Scientist: The target is a DUF433 domain-containing protein from a candidate division KSB1 bacterium, possibly just one domain of it.

Target sequence: MTRRTFGEYLVADPNICHGRLTFKGTCILVEDVLDMVSKGMNWDDIISEWHGSLTREAIMEAVSLAGEAYGEKKEKRRKARSHVSARRTHARQPA

Starting antibody Fv, with heavy (HC) and light (LC) chains each numbered sequentially: VH: QVHLQQSGAELMKPGASVKISCKATGYSINFFAIEWVKQRPGHGLEWLGEIDPSDGTTHYNEKFKGKATFTTDTSSNTAYMQLSSLTSEDSAVYYCSRDGPQEYFIYWGQGTSVTVSS VL: DIVMTQATPSIPVTPGESVSISCRSNKSLLDSYGFTLLYWFLQRPGQSPRLLIFRVSNRFSGVPDRFSGSGSGTAFTLRISRVEAADVGIYFCLQGLELPFTFGAGTKLELK

The two are predicted to dock like this:
């Protein structure tokens, strides 16, 4: 697995957050921020929850990347996937 | 900014039920899970369970299953915990707490003291 | 349930000293994503608990840098350099790996 950069703000670096897609210079998972967007959080509130580590421009790039992935999925799909756990950084046993 | 305001102290009789409120200001409760925690002298902190207001999902600590029930009211931005069939073992301070995106228990209410008379 | 052990119930300190508080789990706290789910809290007298450190070593917003966390697997340490009067209280560790979430019994920091 090698380091991959996605535009100006996003990176998948095997040495950072176990190679997950993050915002550069942080261990903030792009998927966690996109989940906040999808829930309809105000973007200023999203930025506030990350305490100055996240910019509006970075969020815009993450949303744009999600749109590009949809186009690729349309061409390649067959089945799904679950990239699971929209979690708040913890694992849970089923109750 | 983010603040959790709990309802006031309760003096209760054995066998009764009590409902504790946790009113959030500074954010919509819909966006983050609420945890409930019990503290008695000599017993430390015990996790009672949690509720995710976005979809209503709950997880209860097995030790308190049937004792505590969690609900939310999005229109009043308030989470609730009901304790049923009260005994002296339920006398404690109870906290609500909100999780964050990477952390647990990042904001805490001021605590609600419940005293069950014997 | 995961058992969290804080073997030292109380530590007397003089302001300006450095102190370490230990916490152990009976099981590794490493999750499937490679995060170690160990958290530290302070409860000052008469107050609610306050998050200090998440995932072993990350200071929560507003926590002074004289607080630091370390450890791995099952053994963890909270270090407080230059202890101040405001640091008096009970320190709890928490595991967030499995439900039910479980806290250590606490270590009380007292001024002497």
């Amino acid at each position: 697995m090698t380091r991959r950069t996605f535009g100006e703000y996003l990176v998948a670096d095997p040495n950072i957050c176990h190679g997950r897609l993050t915002f550069k210079g942080t261990c903030i998972l792009v998927e966690d921020v996109l989940d906040m967007v999808s829930k309809g959080m105000n973007w200023d509130d999203i930025i506030s929850e990350w305490h100055g580590s996240l910019t509006r421009e970075a969020i815009m790039e993450a949303v744009s990347l999600a749109g590009e992935a949809y186009g690729e999925k349309k061409e390649k799909r067959r089945k799904a996937r679950s990239h699971v756990s929209a979690r708040r950084t913890h694992a849970r046993q089923p109750a | 900014q983010v603040h959790l305001q709990q309802s006031g102290a309760e003096l209760m009789k054995p066998g009764a039920s009590v409902k504790i409120s946790c009113k959030a200001t500074g954010y919509s409760i819909n966006f983050f899970a609420i945890e409930w925690v019990k503290q008695r002298p000599g017993h430390g902190l015990e996790w009672l369970g949690e509720i995710d207001p976005s979809d209503g999902t709950t997880h209860y600590n097995e030790k308190f299953k049937g004792k505590a029930t969690f609900t939310t009211d999005t229109s009043s931005n308030t989470a609730y915990m009901q304790l049923s069939s009260l005994t002296s073992e339920d006398s404690a301070v109870y906290y609500c707490s909100r999780d964050g995106p990477q952390e647990y228990f990042i904001y805490w209410g001021q605590g609600t003291s419940v005293t069950v008379s014997s | 349930d995961i058992v969290m052990t804080q073997a030292t119930p109380s530590i007397p300190v003089t302001p300006g000293e450095s102190v370490s508080i230990s916490c152990r789990s009976n099981k590794s706290l490493l999750d499937s994503y490679g995060f170690t789910l160990l958290y530290w809290f302070l409860q000052r007298p008469g107050q609610s608990p306050r998050l200090l450190i998440f995932r072993v070593s990350n200071r929560f917003s507003g926590v002074p840098d004289r607080f630091s966390g370390s450890g791995s697997g099952t053994a963890f340490t909270l270090r407080i350099s230059r202890v101040e009067a405001a640091d008096v209280g009970i320190y709890f560790c928490l595991q967030g790996l499995e439900l039910p979430f479980t806290f250590g019994a606490g270590t009380k920091l007292e001024l002497k």

Colleague: Every structure and effect on binding here comes from computation, not experiment.

Scientist: Is LC Phe60Val predicted to impair binding?

Colleague: No, it improves predicted binding, so we keep it. Phe60, in CDR-L2, only grazes target His51, and valine makes no steady contact. The pose shifts, trading some contacts for others, including hydrogen bonds from HC Glu103 to target His51 and LC Tyr33 to target Glu31. The benefit is probably indirect.

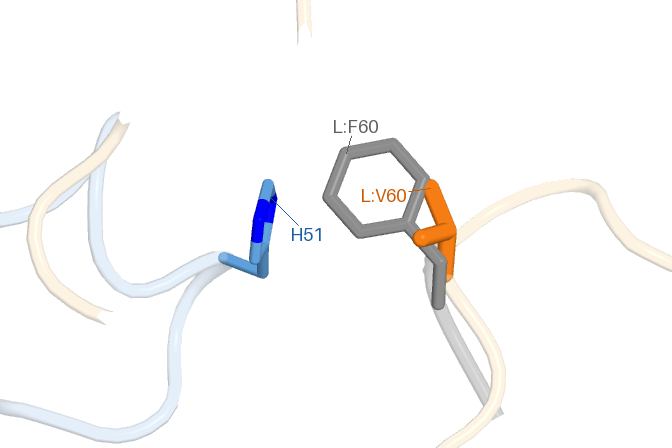
LC Phe60Val near target His51, with the old side chain gray, the new one orange and target residues blue. Throughout, dashed lines are the polar contacts of just the one model drawn; the discussion ignores those that don't recur across predictions.

Scientist: If the best design so far acquires HC Pro101Met, which way would predicted binding move?

Colleague: Sharply downward. Pro101, in CDR-H3, rests against target Met36, Glu49 and Trp50. With methionine there is no reliable model of the complex, so contacts can't explain the drop.

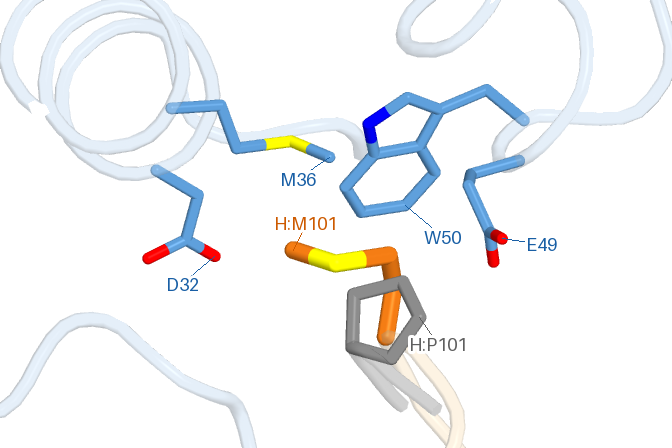
HC Pro101Met with target Asp32, Met36, Glu49 and Trp50.

Scientist: Would HC Pro101Tyr help or hurt?

Colleague: Help, by the predictions, and it carries forward. Tyrosine keeps proline's contacts with target Met36 and Trp50, reaches Asp32, and hydrogen-bonds to Asp35 and Lys39. A ring with a polar tip seems to suit this hydrophobic patch edged with charges. The pose adjusts, costing the HC Glu103 bond.

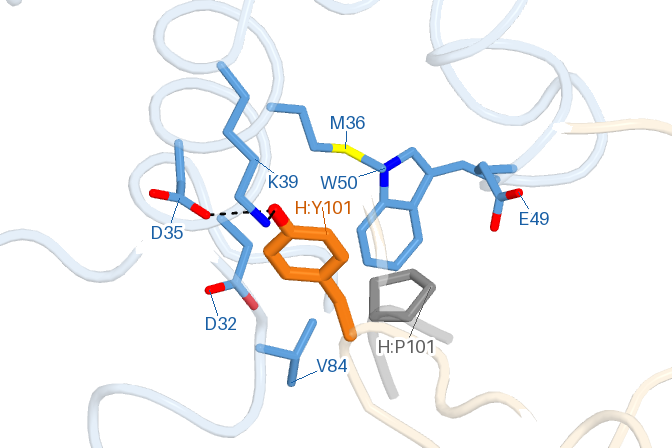
HC Pro101Tyr with target Asp32, Asp35, Met36, Lys39 and Trp50.

Scientist: Does HC Asp99Asn + LC Val60Phe impair binding?

Colleague: Yes, predicted binding is impaired. Neither residue at HC 99 holds a steady contact. The restored phenylalanine meets target His51, but the pose moves and LC Tyr33 loses target Leu29 and Glu31. This trial alone can't apportion the blame.

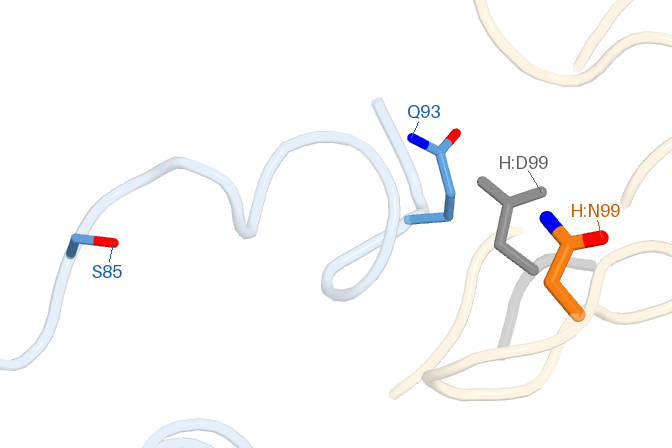
HC Asp99Asn with target Ser85 and Gln93.

Scientist: Suppose we add HC Gly100Ser + LC Gly34Arg. Where does binding go?

Colleague: Upward, the predictions say, and both stay. HC 100 has no steady contact either way. LC Arg34, in CDR-L1, keeps glycine's backbone hydrogen bond to target His18 and also lies against that residue. The extra contact may help, but neither mutation is tested alone.

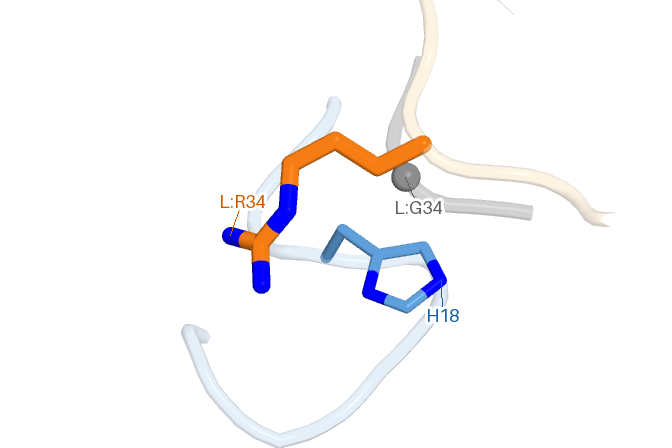
LC Gly34Arg with target His18.

Scientist: Would LC Tyr33His + LC Leu99Tyr help or hurt?

Colleague: Hurt, as modelled. Tyr33 touches target Arg20, Leu29, Glu31 and Arg88, hydrogen-bonding to Glu31, while the smaller histidine holds only Arg20. In CDR-L3, Leu99's contact with target Arg92 and backbone bond to Gln93 both vanish. Either loss could matter.

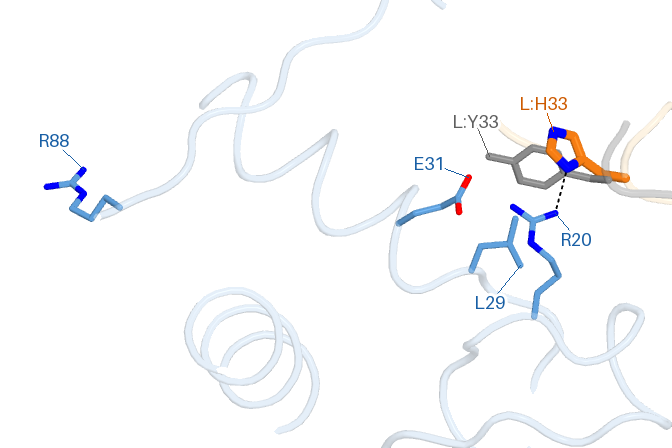
LC Tyr33His with target Arg20, Leu29, Glu31 and Arg88.

Scientist: Does LC Val60Phe on its own impair binding?

Colleague: Yes, predicted binding falls steeply. Neither side chain steadily touches the target, yet the pose shifts and LC Tyr33 again loses target Leu29 and Glu31. I infer that the smaller valine permits a better seating of CDR-L1.

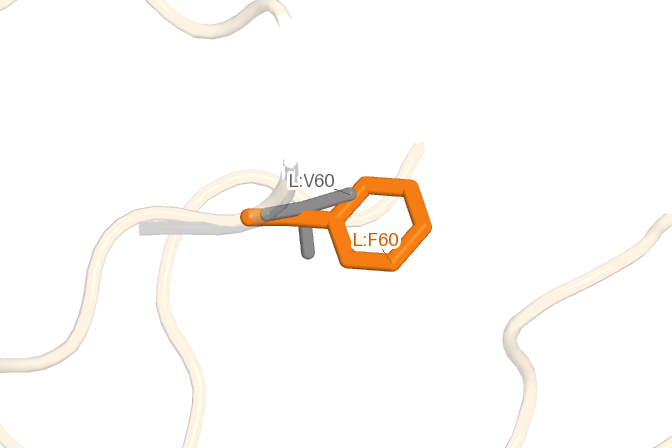
LC Val60Phe, with the old binder laid onto the new pose and no target residue close enough to draw.

Scientist: With HC Asp99Tyr + LC Tyr33Glu, which direction would binding take?

Colleague: Downward, in the predictions. HC Tyr99 gains contacts with target His90 and Arg92, and LC Glu33 forms a salt bridge with target Arg20. But the ring's other contacts disappear, as does HC Tyr101's bond to target Lys39. Those losses apparently outweigh the gains.

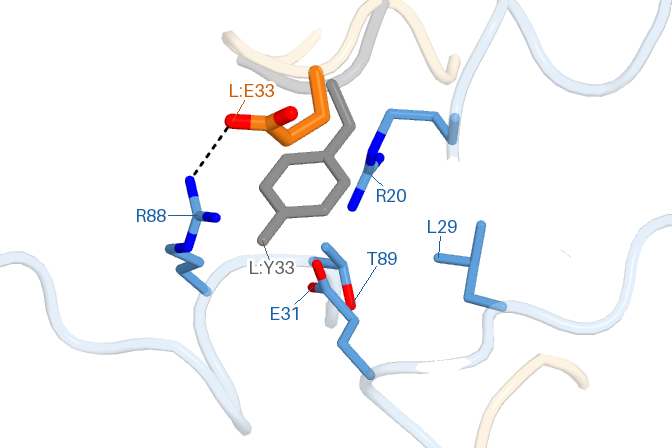
LC Tyr33Glu with target Arg20, Leu29, Glu31 and Arg88.

Scientist: Do HC Tyr101Ile + LC Leu99Phe help or hurt?

Colleague: They hurt predicted binding badly. Isoleucine still touches target Asp32 and Trp50, but loses Met36 and, lacking a hydroxyl, the bonds to Asp35 and Lys39. LC Phe99 keeps target Arg92 but drops the backbone bond to Gln93. I suspect mainly the missing tyrosine, though the pair isn't separated.

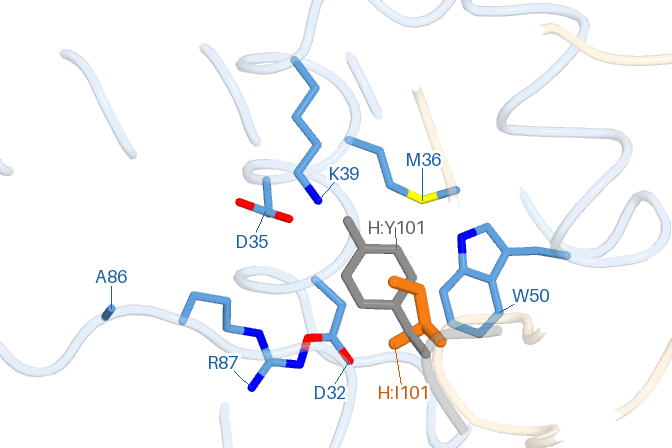
HC Tyr101Ile with target Asp32, Asp35, Met36, Lys39 and Trp50.

Scientist: Does HC Arg98Lys impair binding?

Colleague: Yes, it is predicted to. Both residues form a salt bridge from CDR-H3 to target Glu49, but with lysine the pose shifts, separating HC Tyr101 from target Lys39 and LC Tyr33 from target Arg88. Arginine's broader, forked tip may set a geometry that charge alone cannot.

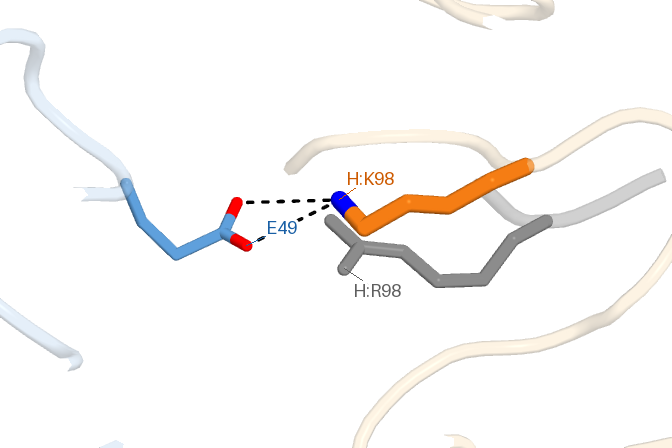
HC Arg98Lys with target Glu49.

Scientist: If the best design so far takes on HC Asp99Phe, where does binding move?

Colleague: Down, by the computation. Aspartate has no steady partner, and phenylalanine merely brushes target Thr89 and His90 as the pose shifts. The ring may add bulk without finding a place to settle.

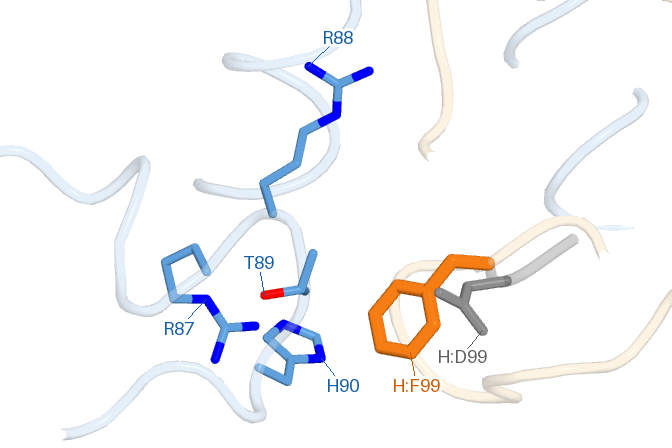
HC Asp99Phe with target Arg87, Arg88, Thr89 and His90.

Scientist: Would HC Tyr104Asp + LC Arg34Ser help or hurt?

Colleague: Hurt, according to the model. HC 104 exchanges glancing contacts with target Arg88 and Ala91 for a salt bridge to Arg92, while LC Ser34 retains both interactions with target His18. The contacts don't explain this decline.

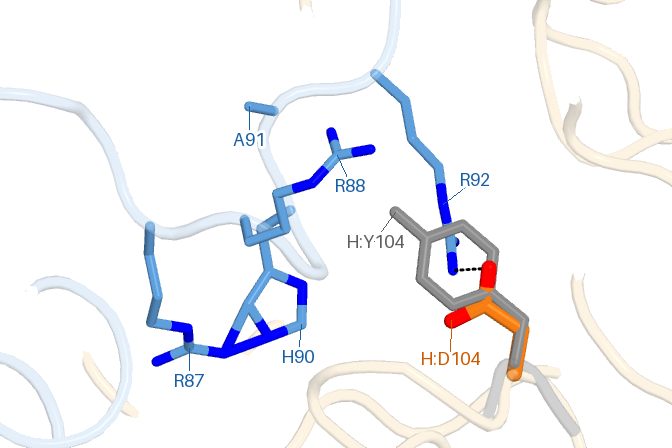
HC Tyr104Asp with target Arg88, Ala91 and Arg92.

Scientist: Does LC Tyr33Phe impair binding?

Colleague: Yes, predicted binding weakens, and this trial isolates the hydroxyl. Without it the bond to target Glu31 is gone. The ring stays against Arg20 and picks up His83, but leaves Leu29 and Arg88. The hydroxyl probably anchors the ring.

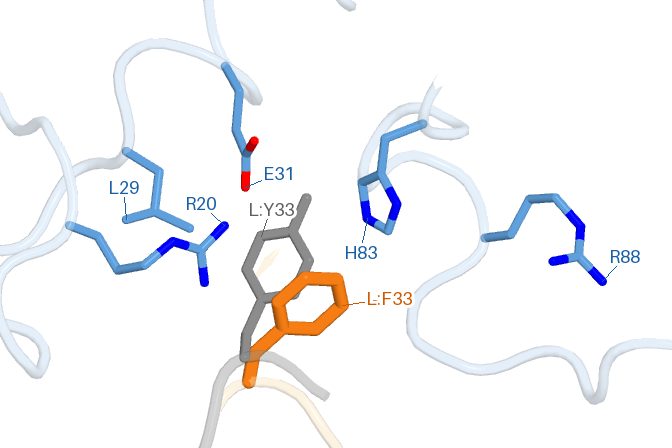
LC Tyr33Phe with target Arg20, Leu29, Glu31, His83 and Arg88.

Scientist: Given HC Asp99Asn + LC Ser61Met, which way would binding go?

Colleague: Upward, as predicted, and both carry forward. LC Ser61 has no steady contact, whereas the longer methionine reaches target His51. HC Asn99 just skims target Ala95, and LC Leu99 loses target Arg92 in the shifted pose. Methionine against the histidine ring is a plausible cause, though not an isolated one.

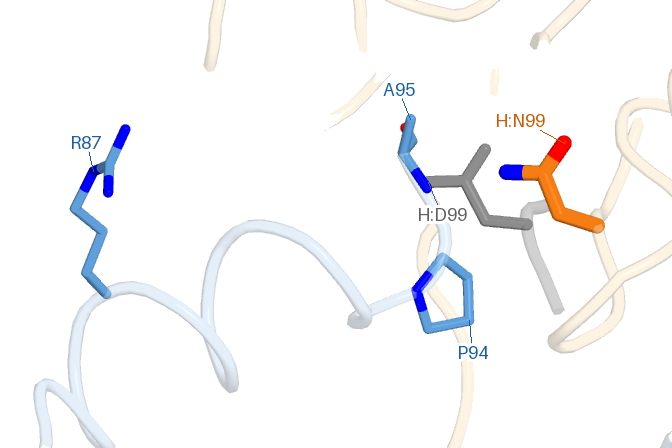
HC Asp99Asn with target Arg87, Pro94 and Ala95.

Scientist: Would LC Phe35Met help or hurt?

Colleague: Hurt, the model says. Phe35, in CDR-L1, covers target Cys17, His18 and Cys27, while methionine keeps only Cys17. A flat ring seems to span these loop residues better than a flexible chain.

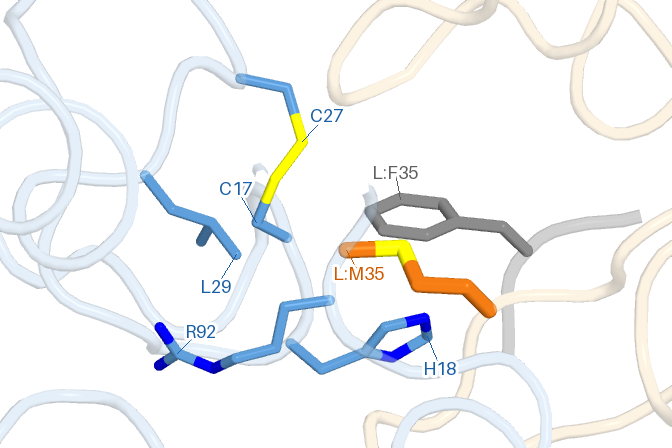
LC Phe35Met with target Cys17, His18 and Cys27.

Scientist: Does HC Phe31Tyr + LC Tyr33Arg impair binding?

Colleague: Yes, predicted binding drops. In CDR-H1, Phe31 lies against target Lys39, Gly40 and Met41. Tyrosine keeps Met41, gives up Gly40, reaches Asp45, and forms backbone-mediated hydrogen bonds with Lys39 and Asn42. LC Arg33 keeps target Arg20 and forms salt bridges with Glu31 and Asp32, but loses Leu29 and Arg88. The new polar contacts may not repay the lost packing.

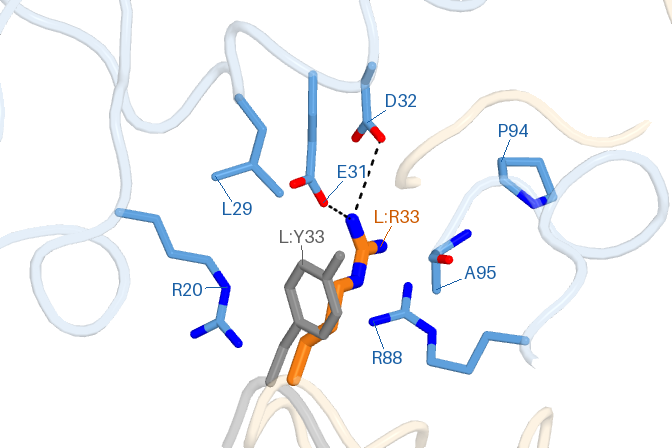
LC Tyr33Arg with target Arg20, Leu29, Glu31, Asp32 and Arg88.

Scientist: Suppose we introduce LC Phe35Tyr. Where does binding move?

Colleague: Downward, by prediction. Tyrosine keeps target His18 and meets Pro94, but leaves both Cys17 and Cys27. The added hydroxyl may fit poorly beside the cysteines, displacing the ring.

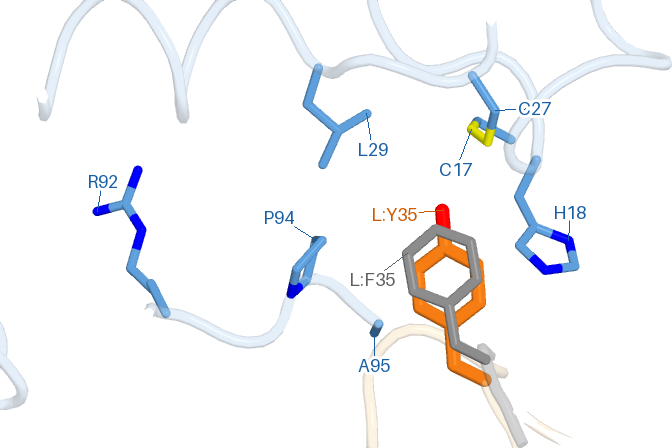
LC Phe35Tyr with target Cys17, His18, Cys27 and Pro94.

Scientist: Would HC Ile106Gly + LC Met61Ser help or hurt?

Colleague: Hurt, as computed. Serine gives up methionine's contact with target His51, and HC Tyr101 loses its bond to target Lys39 as the pose shifts. HC 106 has no steady contact either way, but glycine could loosen CDR-H3, so either mutation may contribute.

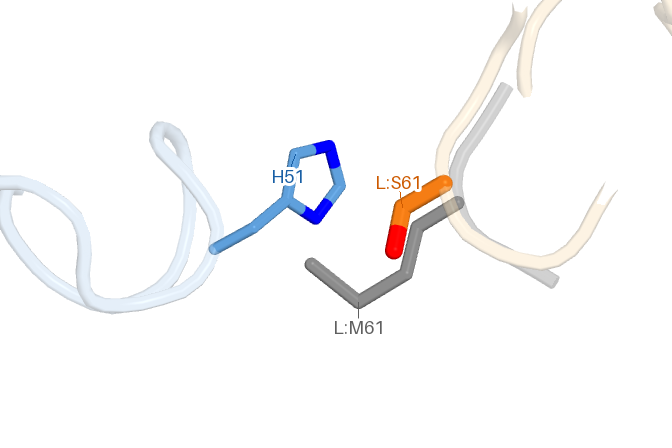
LC Met61Ser with target His51.

Scientist: Which design comes out best overall?

Colleague: The one carrying HC Asp99Asn + Gly100Ser + Pro101Tyr and LC Gly34Arg + Phe60Val + Ser61Met. It is predicted to bind far better than the start, with moderate confidence in the modelled interface.

Final sequence: VH: QVHLQQSGAELMKPGASVKISCKATGYSINFFAIEWVKQRPGHGLEWLGEIDPSDGTTHYNEKFKGKATFTTDTSSNTAYMQLSSLTSEDSAVYYCSRNSYQEYFIYWGQGTSVTVSS VL: DIVMTQATPSIPVTPGESVSISCRSNKSLLDSYRFTLLYWFLQRPGQSPRLLIFRVSNRVMGVPDRFSGSGSGTAFTLRISRVEAADVGIYFCLQGLELPFTFGAGTKLELK

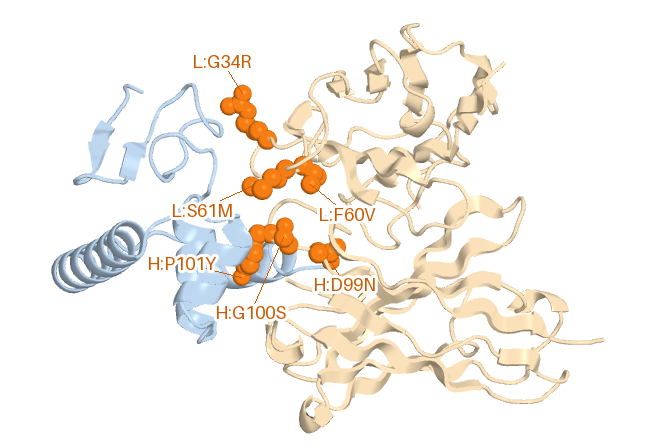
The whole final complex, with the target pale blue, the binder pale orange and side chains that differ from the start as orange spheres.

Scientist: So what does this target want from a binder?

Colleague: The predictions favor two tyrosines that both pack and hydrogen-bond: HC 101 against target Met36 and Trp50, bonding to Asp35 and Lys39, and LC 33 against target Arg20, Leu29 and Arg88, bonding to Glu31. They also favor phenylalanine at LC 35 over target Cys17, His18 and Cys27, arginine at HC 98 for target Glu49, and the compact valine at LC 60.

Support for LC Arg34 at target His18 and LC Met61 at target His51 comes only from paired mutations. HC Phe31 and Phe32 around target Met41, HC Gln102 at target Cys27 and Trp50, and HC Glu103, again bonded to target His51, complete the modelled interface.

The predictions argue against replacing either key tyrosine, placing rings at HC 99 or LC 60, and trading broad aromatic contact for salt bridges. Every design that makes that trade is predicted to bind worse.